Side-chain replacements in a minibinder against a cyanobacterial kinesin light chain

The starting design is a 73-residue minibinder that lays an extended N-terminal loop and three helices against a helical target, a kinesin light chain from Cyanophyceae. Every structure and binding effect described here is computed, not measured.

Target sequence: MDKRLLGDNHPSVALSLNNLAHLYHSQGRYSEAEPLLLEALDLRKRLLGDNHPSVATSLNNLAYLYNSQGRYTEAEPLYLEALDLRKRLLGDNHPDVATSLNNLAALYCYQGRYTEAEPLYLEAIKIATQVLGKNHPDSQTIMENYKTMLSQLRQAELR

Starting binder sequence: MPRMKMMPNDGFARPLMRGGLSPEARRRLIRIAEKIVEYWRAYKRSPDNSDEYLEEIARAFEELQDEIEKAAQ

Structure prediction before any mutation:
């Protein structure tokens, strides 16, 4: 595919594939959403290269779809790649890094891996509160997830 | 077991993922987005007519943006 012919339109196509996938996901149409997110990821990699923030976004969205289906082993490497990419490209104190940490931590919690989740939540809380403020909805979401994890961990320890 | 809240990372995705989007608005957004994807796939199948499909994608994408903004109000 000629990059010059598509160049100005590729963000619109990638965003549209992503948006349709989220709409299908909201209707429980996971099998229809998945190929759209894969296509958006492939398009972004071919046109922007593997080391671009938009590629991290596509990895996160695909992992999110897999996590919604309980496909945790398929989601984990995608969240890890998105996290690594964001840290390298945007720096450790970027809100998108906090998002990646939250999502990976939550994935670990769904698998009962609380000791692996806790440091990720604590790092995400630190970044989000420092950059966005404690009252920002994203900061509140991460803090709520951490409290939920602590409750689940305590219940598991009482056995 | 309480659910952990995942955070999708697309600016457009957050309004689309919220529960406040009406079923009618959701259907309109799906129709527009499906049109864009169909033009994209037609572009890939028929490169000789590429500029026409890319123009249709651009127009439909503006329509999608407008509908998302309306739904967010």
């Amino acid at each position: 595919m000629d990059k010059r012919l598509l160049g100005d339109n590729h963000p619109s196509v990638a965003l549209s594939l992503n948006n349709l996938a989220h709409l299908y996901h909201s209707q429980g149409r996971y099998s229809e959403a998945e190929p759209l997110l894969l296509e958006a990821l492939d398009l972004r990699k071919r046109l922007l290269g593997d080391n671009h923030p938009s590629v991290a976004t596509s990895l996160n969205n695909l992992a999110y779809l897999y996590n919604s289906q309980g496909r945790y082993t398929e989601a984990e490497p995608l969240y890890l790649e998105a996290l690594d990419l964001r840290k390298r490209l945007l720096g450790d104190n970027h809100p998108d890094v906090a998002t990646s940490l939250n999502n990976l931590a939550a994935l670990y919690c769904y698998q009962g891996r609380y000791t692996e989740a806790e440091p990720l939540y604590l790092e995400a809380i630190k970044i989000a509160t420092q950059v966005l403020g404690k009252n920002h909805p994203d900061s509140q979401t991460i803090m709520e997830n951490y409290k939920t994890m602590l409750s689940q961990l305590r219940q598991a320890e009482l056995r | 077991m309480p659910r952990m809240k995942m955070m999708p990372n697309d600016g457009f995705a957050r309004p689309l993922m919220r529960g406040g989007l009406s079923p009618e608005a959701r259907r309109r957004l799906i129709r527009i987005a499906e049109k864009i994807v169909e033009y994209w796939r037609a572009y890939k199948r028929s490169p000789d007519n590429s500029d026409e499909y890319l123009e249709e994608i651009a127009r439909a994408f503006e329509e999608l943006q407008d509908e998302i903004e309306k739904a967010a109000q």

The binder's loop runs along the target's later helices, with Met4 in a pocket lined by target Ala106, Cys109, Tyr110, Asn145, Thr148 and Met149. Binder helix 1 sits by target Leu15, Asn19 and His22. Helix 2 covers a leucine-rich face and reaches target Glu39, while helix 3 touches target Ser12, Val13 and Leu15.

Design 1, Met1Phe/Met4Phe/Ile57Leu, ranks worse than the start. Phe4 keeps the same pocket contacts as methionine, and Phe1 finds no steady partner. Leu57 loses isoleucine's contact with target Val13, so the cost may lie in helix 3, though the replacements are not separated.

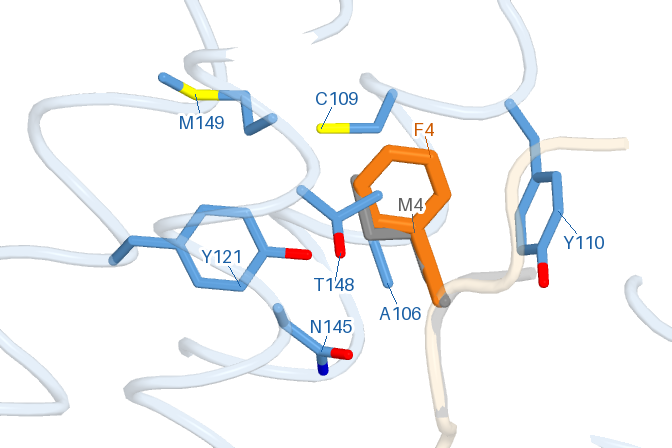
Met4Phe by target Ala106, Cys109 and Tyr110, with the old side chain gray, the new one orange and target residues blue. Throughout, dashed lines are the polar contacts of just the one model drawn; the description keeps to bonds found in a majority of the models.

Design 2, Pro2Leu/Met4Gly/Lys5Pro/Pro8Lys, is predicted to weaken binding greatly. Glycine has no side chain to fill the pocket, and Pro5 loses lysine's backbone hydrogen bonds to target Asn102 and Asn145, as well as its salt bridge to Glu144. The pose shifts, and a new salt bridge from Lys8 to target Asp138 apparently cannot compensate.

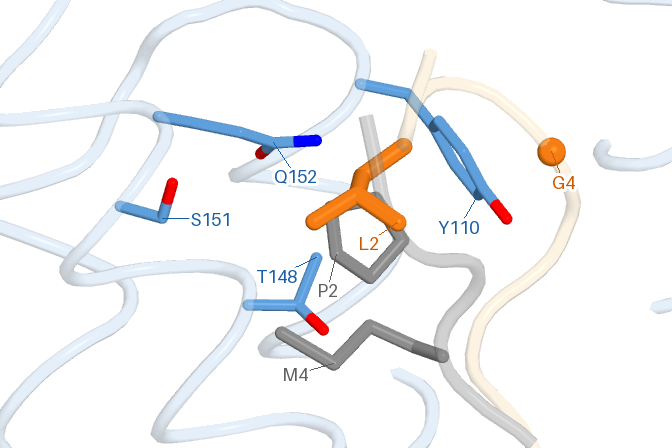
Met4Gly and Pro2Leu near target Tyr110, Thr148 and Gln152, with the old binder laid onto the new pose.

With Ile36Val/Val37Pro in design 3, predicted affinity falls. Val36 still meets target Ser16, and Pro37 adds target Leu20 and Leu36 to the existing Leu17 contact. However, proline interrupts helical hydrogen bonding, which may explain why nearby binder Arg41 loses its salt bridge to target Glu39.

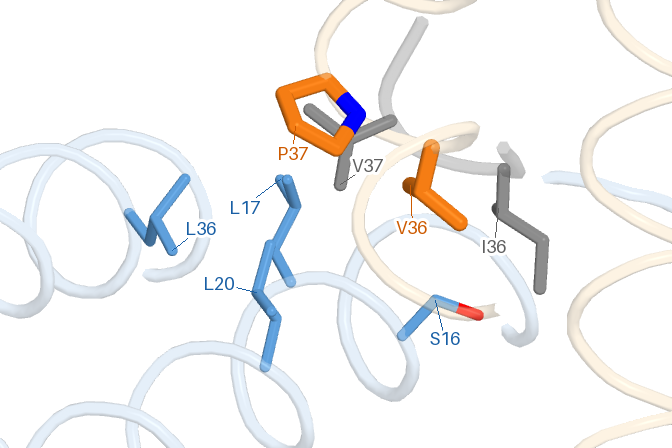
Val37Pro and Ile36Val against target Ser16, Leu17, Leu20 and Leu36.

Design 4, Phe12Ile/Asp51Asn/Leu54Glu/Ile57Leu, also ranks worse. Position 12 trades target Leu15 for Asn19 and His22, and position 57 trades target Val13 for Leu6. Asn51 stays clear of the interface, while Glu54 puts a charge against target Leu5, a plausible penalty.

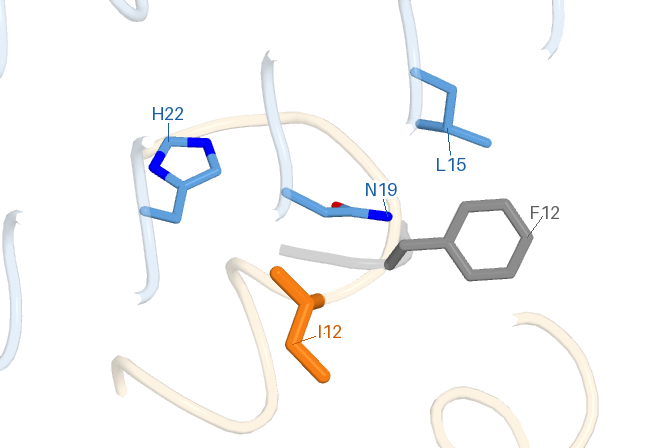
Phe12Ile beside target Leu15, Asn19 and His22.

Design 5, Phe12Ile/Arg41His, is expected to enhance affinity and becomes the running best. Ile12 again leaves target Leu15, forming a backbone hydrogen bond to Asn19 and nestling against Asn19, His22 and now Leu23. His41 holds target Glu39 by a hydrogen bond in place of the salt bridge. The compact, branched isoleucine may fit this patch better than a ring, which would implicate its companions in design 4.

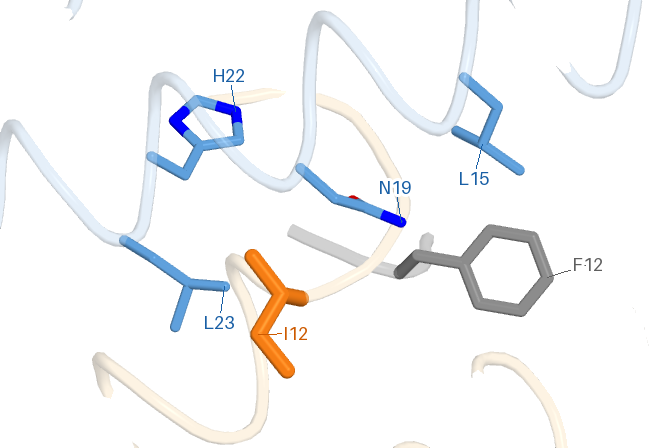
Phe12Ile with target Leu15, Asn19, His22 and Leu23.

Design 6, Arg14Ala/Ala33Asn/Trp40Asp/Gln65Glu, ranks far worse, and no reliable pose emerges. It removes Arg14's salt bridge to target Asp138 and puts a polar group against target Leu20. It also swaps Trp40, which covered target Met1, Leu6, Val13 and Leu43 and hydrogen-bonded to Glu39, for an acid that could repel that glutamate. Any of these might contribute.

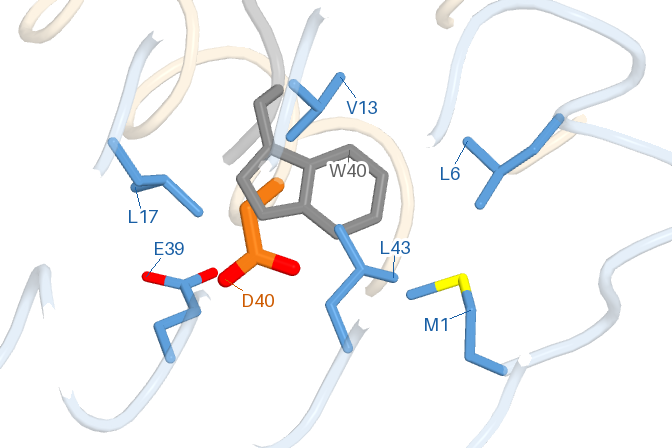
Trp40Asp near target Leu6, Val13, Glu39 and Leu43, with the variant laid onto the earlier pose.

Met1Val/Lys5Asn, design 7, leaves predicted affinity about the same and is not kept. Val1 picks up target Tyr110. Asn5 gives up target Thr141 and Glu144 but retains the backbone hydrogen bonds to Asn102 and Asn145, suggesting that the main chain matters more here than the charge.

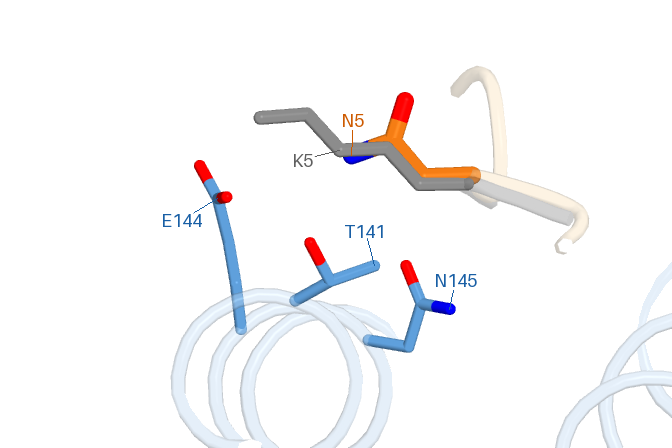
Lys5Asn next to target Thr141, Glu144 and Asn145.

Design 8, Leu16Ala/Ala33Ser, is computed to be unfavorable. Ala16 no longer reaches target His22. Ser33 keeps target Leu20, adds Ser16 and hydrogen-bonds to Asn19, but that seems too little to repay the lost leucine packing.

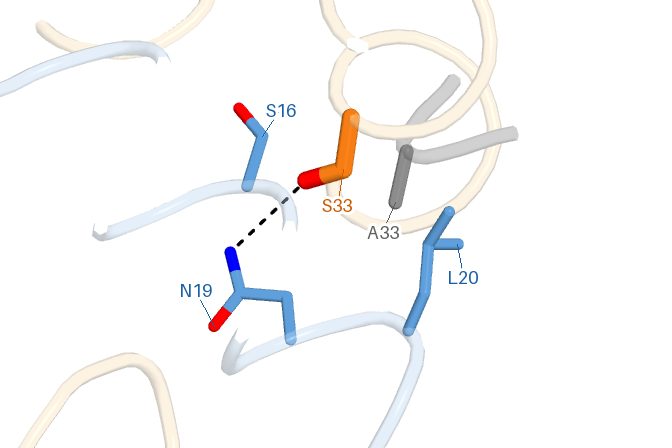
Ala33Ser among target Ser16, Asn19 and Leu20.

Asp10Ser/Leu16Thr in design 9 is expected to reduce affinity. In the running best, binder Asp10 hydrogen-bonds to target Asn18 and Asn61; the shorter serine only rests on target His22. Thr16, like alanine before it, has no steady contact, so both replacements remove something.

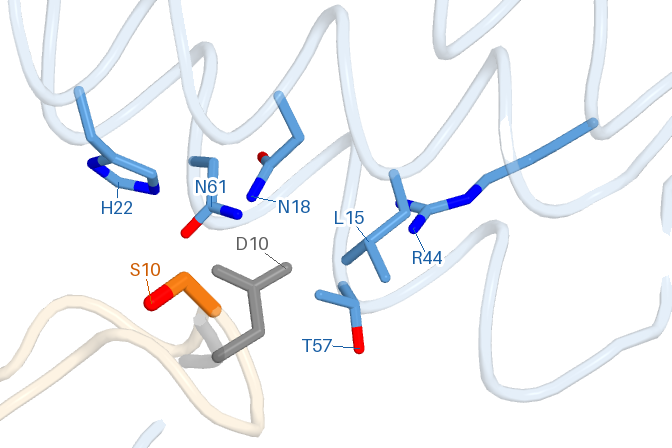
Asp10Ser near target Asn18, His22 and Asn61.

Predicted affinity rises with design 10, Arg26Ile/Ser50Ala/Ala58Glu, which is carried forward. The replaced residues' contacts hardly explain it: Ile26 only grazes target Gln27 and Leu23, where arginine lay against Gln27, and the other two contribute little. Elsewhere, binder Leu16 gains target Leu23 and binder Asn9 gains target His22 and Thr57, so the benefit may be indirect.

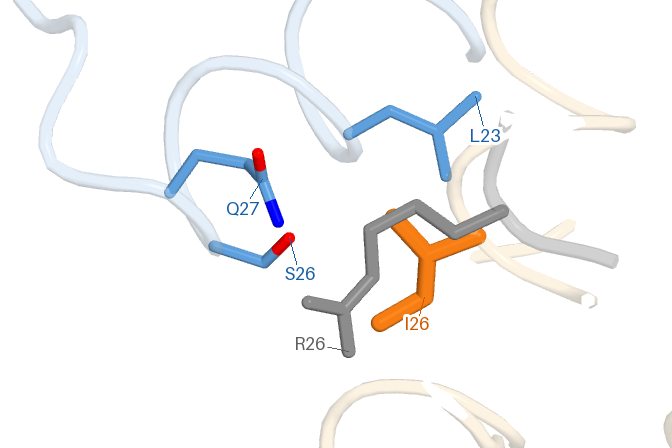
Arg26Ile beside target Leu23, Ser26 and Gln27.

Design 11, Pro2Phe/Arg3Lys, ranks about level with the running best and is set aside. Phe2 makes a backbone hydrogen bond to target Gln152, which proline only brushed, while Lys3 mostly loses arginine's contact with target Tyr110. The two effects may cancel.

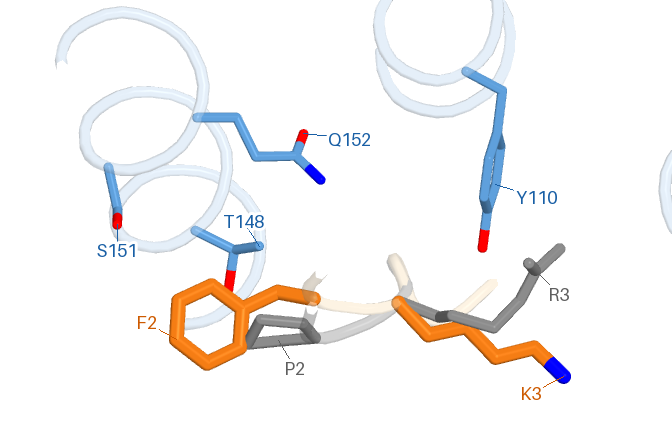
Pro2Phe and Arg3Lys near target Tyr110, Thr148 and Gln152.

Design 12, Pro2Phe/Asp10Glu, brings no real change in predicted affinity and is not kept either. Phe2 now lies against target Cys109, Tyr110, Thr148 and Gln152, at the pocket's rim. Glu10 preserves aspartate's salt bridge to target Arg44 but loses the hydrogen bond to Asn18.

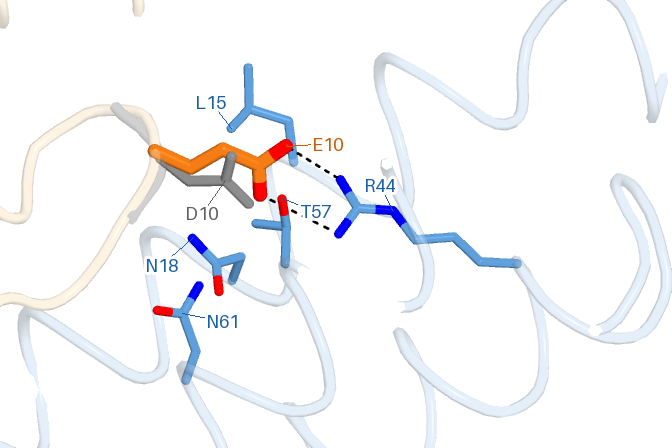
Asp10Glu with target Asn18, Arg44 and Thr57.

Design 13, Pro2Phe/Lys5Val/Pro8Lys/Glu38Arg, is predicted to strengthen binding and takes over as the running best. The loop slides by two residues. Phe2 enters the pocket that Met4 held, and Arg3 inherits the backbone hydrogen bonds to target Asn102 and Asn145. Val5 settles on target Thr99, Asp138 and Thr141, its backbone bonding to Asn103, while Met4 moves to target Tyr64. Lys8 gives up proline's Tyr64 contact, and Arg38 has no steady partner. Since Pro2Phe brought no net gain in designs 11 and 12, its companions probably enable this arrangement.

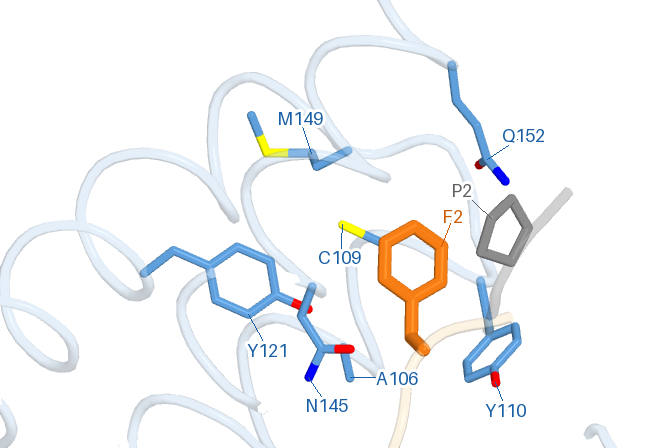
Pro2Phe by target Ala106, Cys109, Tyr110 and Met149, with the old binder laid onto the new pose.

Design 14, Met1Ser/Asp10Glu/Trp40Tyr, ranks worse. Glu10 reaches target Arg44 and keeps Asn18, but drops aspartate's hydrogen bonds to His22 and Asn61. Tyr40 retains target Val13 without the bond to Glu39, and Ser1 makes no steady contact. The pose also shifts, with Met4 returning toward the pocket as Phe2 loses part of its hold.

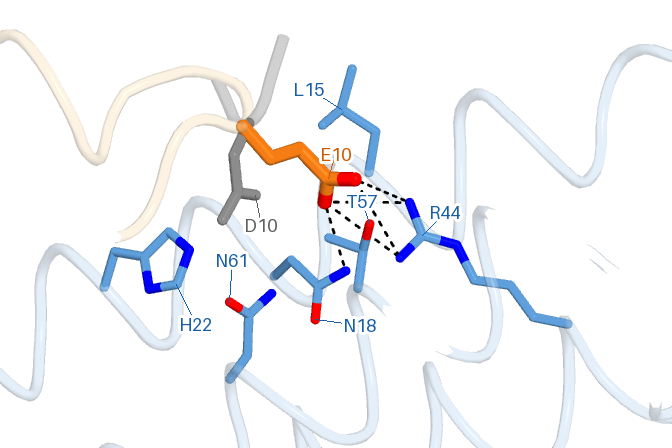
Asp10Glu among target Asn18, His22, Arg44 and Asn61.

For design 15, Arg3Lys/Asp10Glu/Trp40Tyr, predicted affinity again falls. Lys3 preserves the backbone bonds, whereas Glu10 trades aspartate's hydrogen bonds for target Arg44 and Tyr40 again misses target Glu39. The pair shared with design 14 is the likely cause. Asp10Glu appeared tolerable in design 12, which points toward Trp40Tyr, although the loop sat differently then.

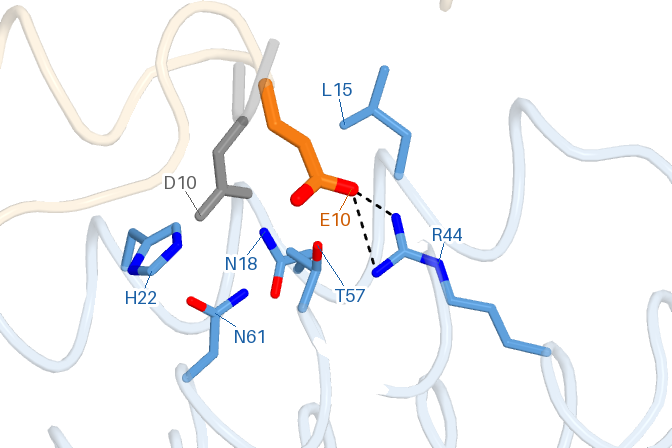
Asp10Glu near target Asn18, Arg44, Thr57 and Asn61.

Design 16, Met1Ser/Met17Ala/Ala33Leu, is expected to reduce affinity. Ser1 remains marginal, and Ala17 loses methionine's contact with target Tyr64. Leu33 spreads from target Leu20 onto Ser16 and Asn19, but binder Leu29 and Ile36 lose their contacts, as though the extra bulk props helix 2 away.

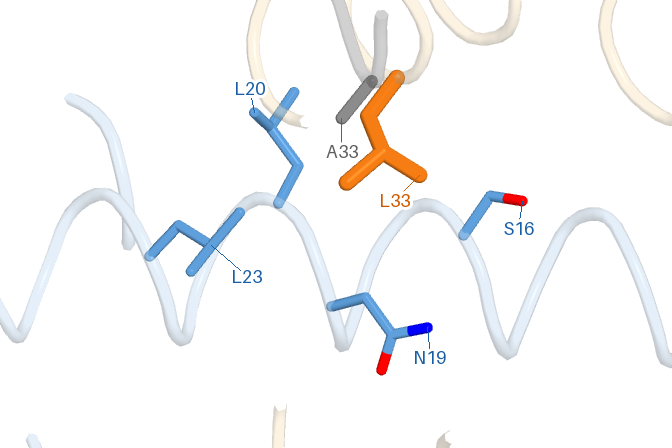
Ala33Leu against target Ser16, Asn19, Leu20 and Leu23.

The best overall is design 13, which ranks far better than the start and has a confidently predicted interface. It carries Pro2Phe/Lys5Val/Pro8Lys/Phe12Ile/Arg26Ile/Glu38Arg/Arg41His/Ser50Ala/Ala58Glu.

Final binder sequence: MFRMVMMKNDGIARPLMRGGLSPEAIRRLIRIAEKIVRYWHAYKRSPDNADEYLEEIERAFEELQDEIEKAAQ

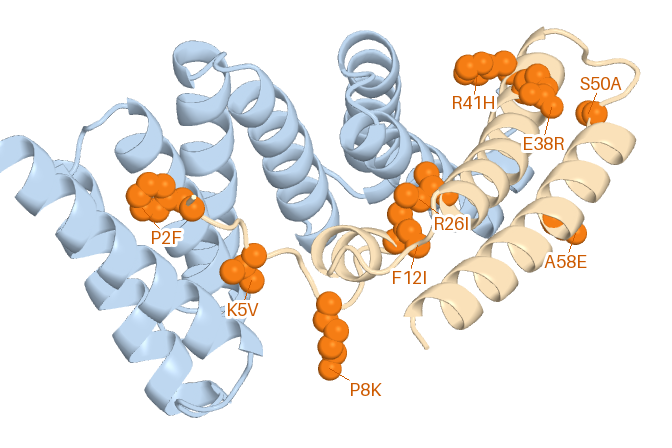
The final complex, with the target pale blue, the binder pale orange and side chains that differ from the start as orange spheres.

The predictions favor a large hydrophobic side chain, here Phe2, in the target pocket around Ala106, Cys109, Tyr110 and Met149. It should be followed by an extended backbone that hydrogen-bonds to target Asn102, Asn103 and Asn145, with valine at binder position 5. In the middle, they favor Asp10 for the polar cluster of target Asn18, His22 and Asn61, Ile12 and Leu16 over target His22 and Leu23, Arg14 toward target Asp138, and methionines on target Tyr64. Along helix 2, the preferred pattern is nonpolar packing on the target's leucines, a small Ala33, and Trp40, His41 and Lys44 around target Glu39.

Although no replacement was tried alone, the predictions argue against emptying the pocket, putting proline at position 5 or 37, shrinking Leu16, enlarging Ala33, or replacing Trp40 or Ile57 in the ways tried. Extra contacts at one position often come with losses at another, so judge the whole interface.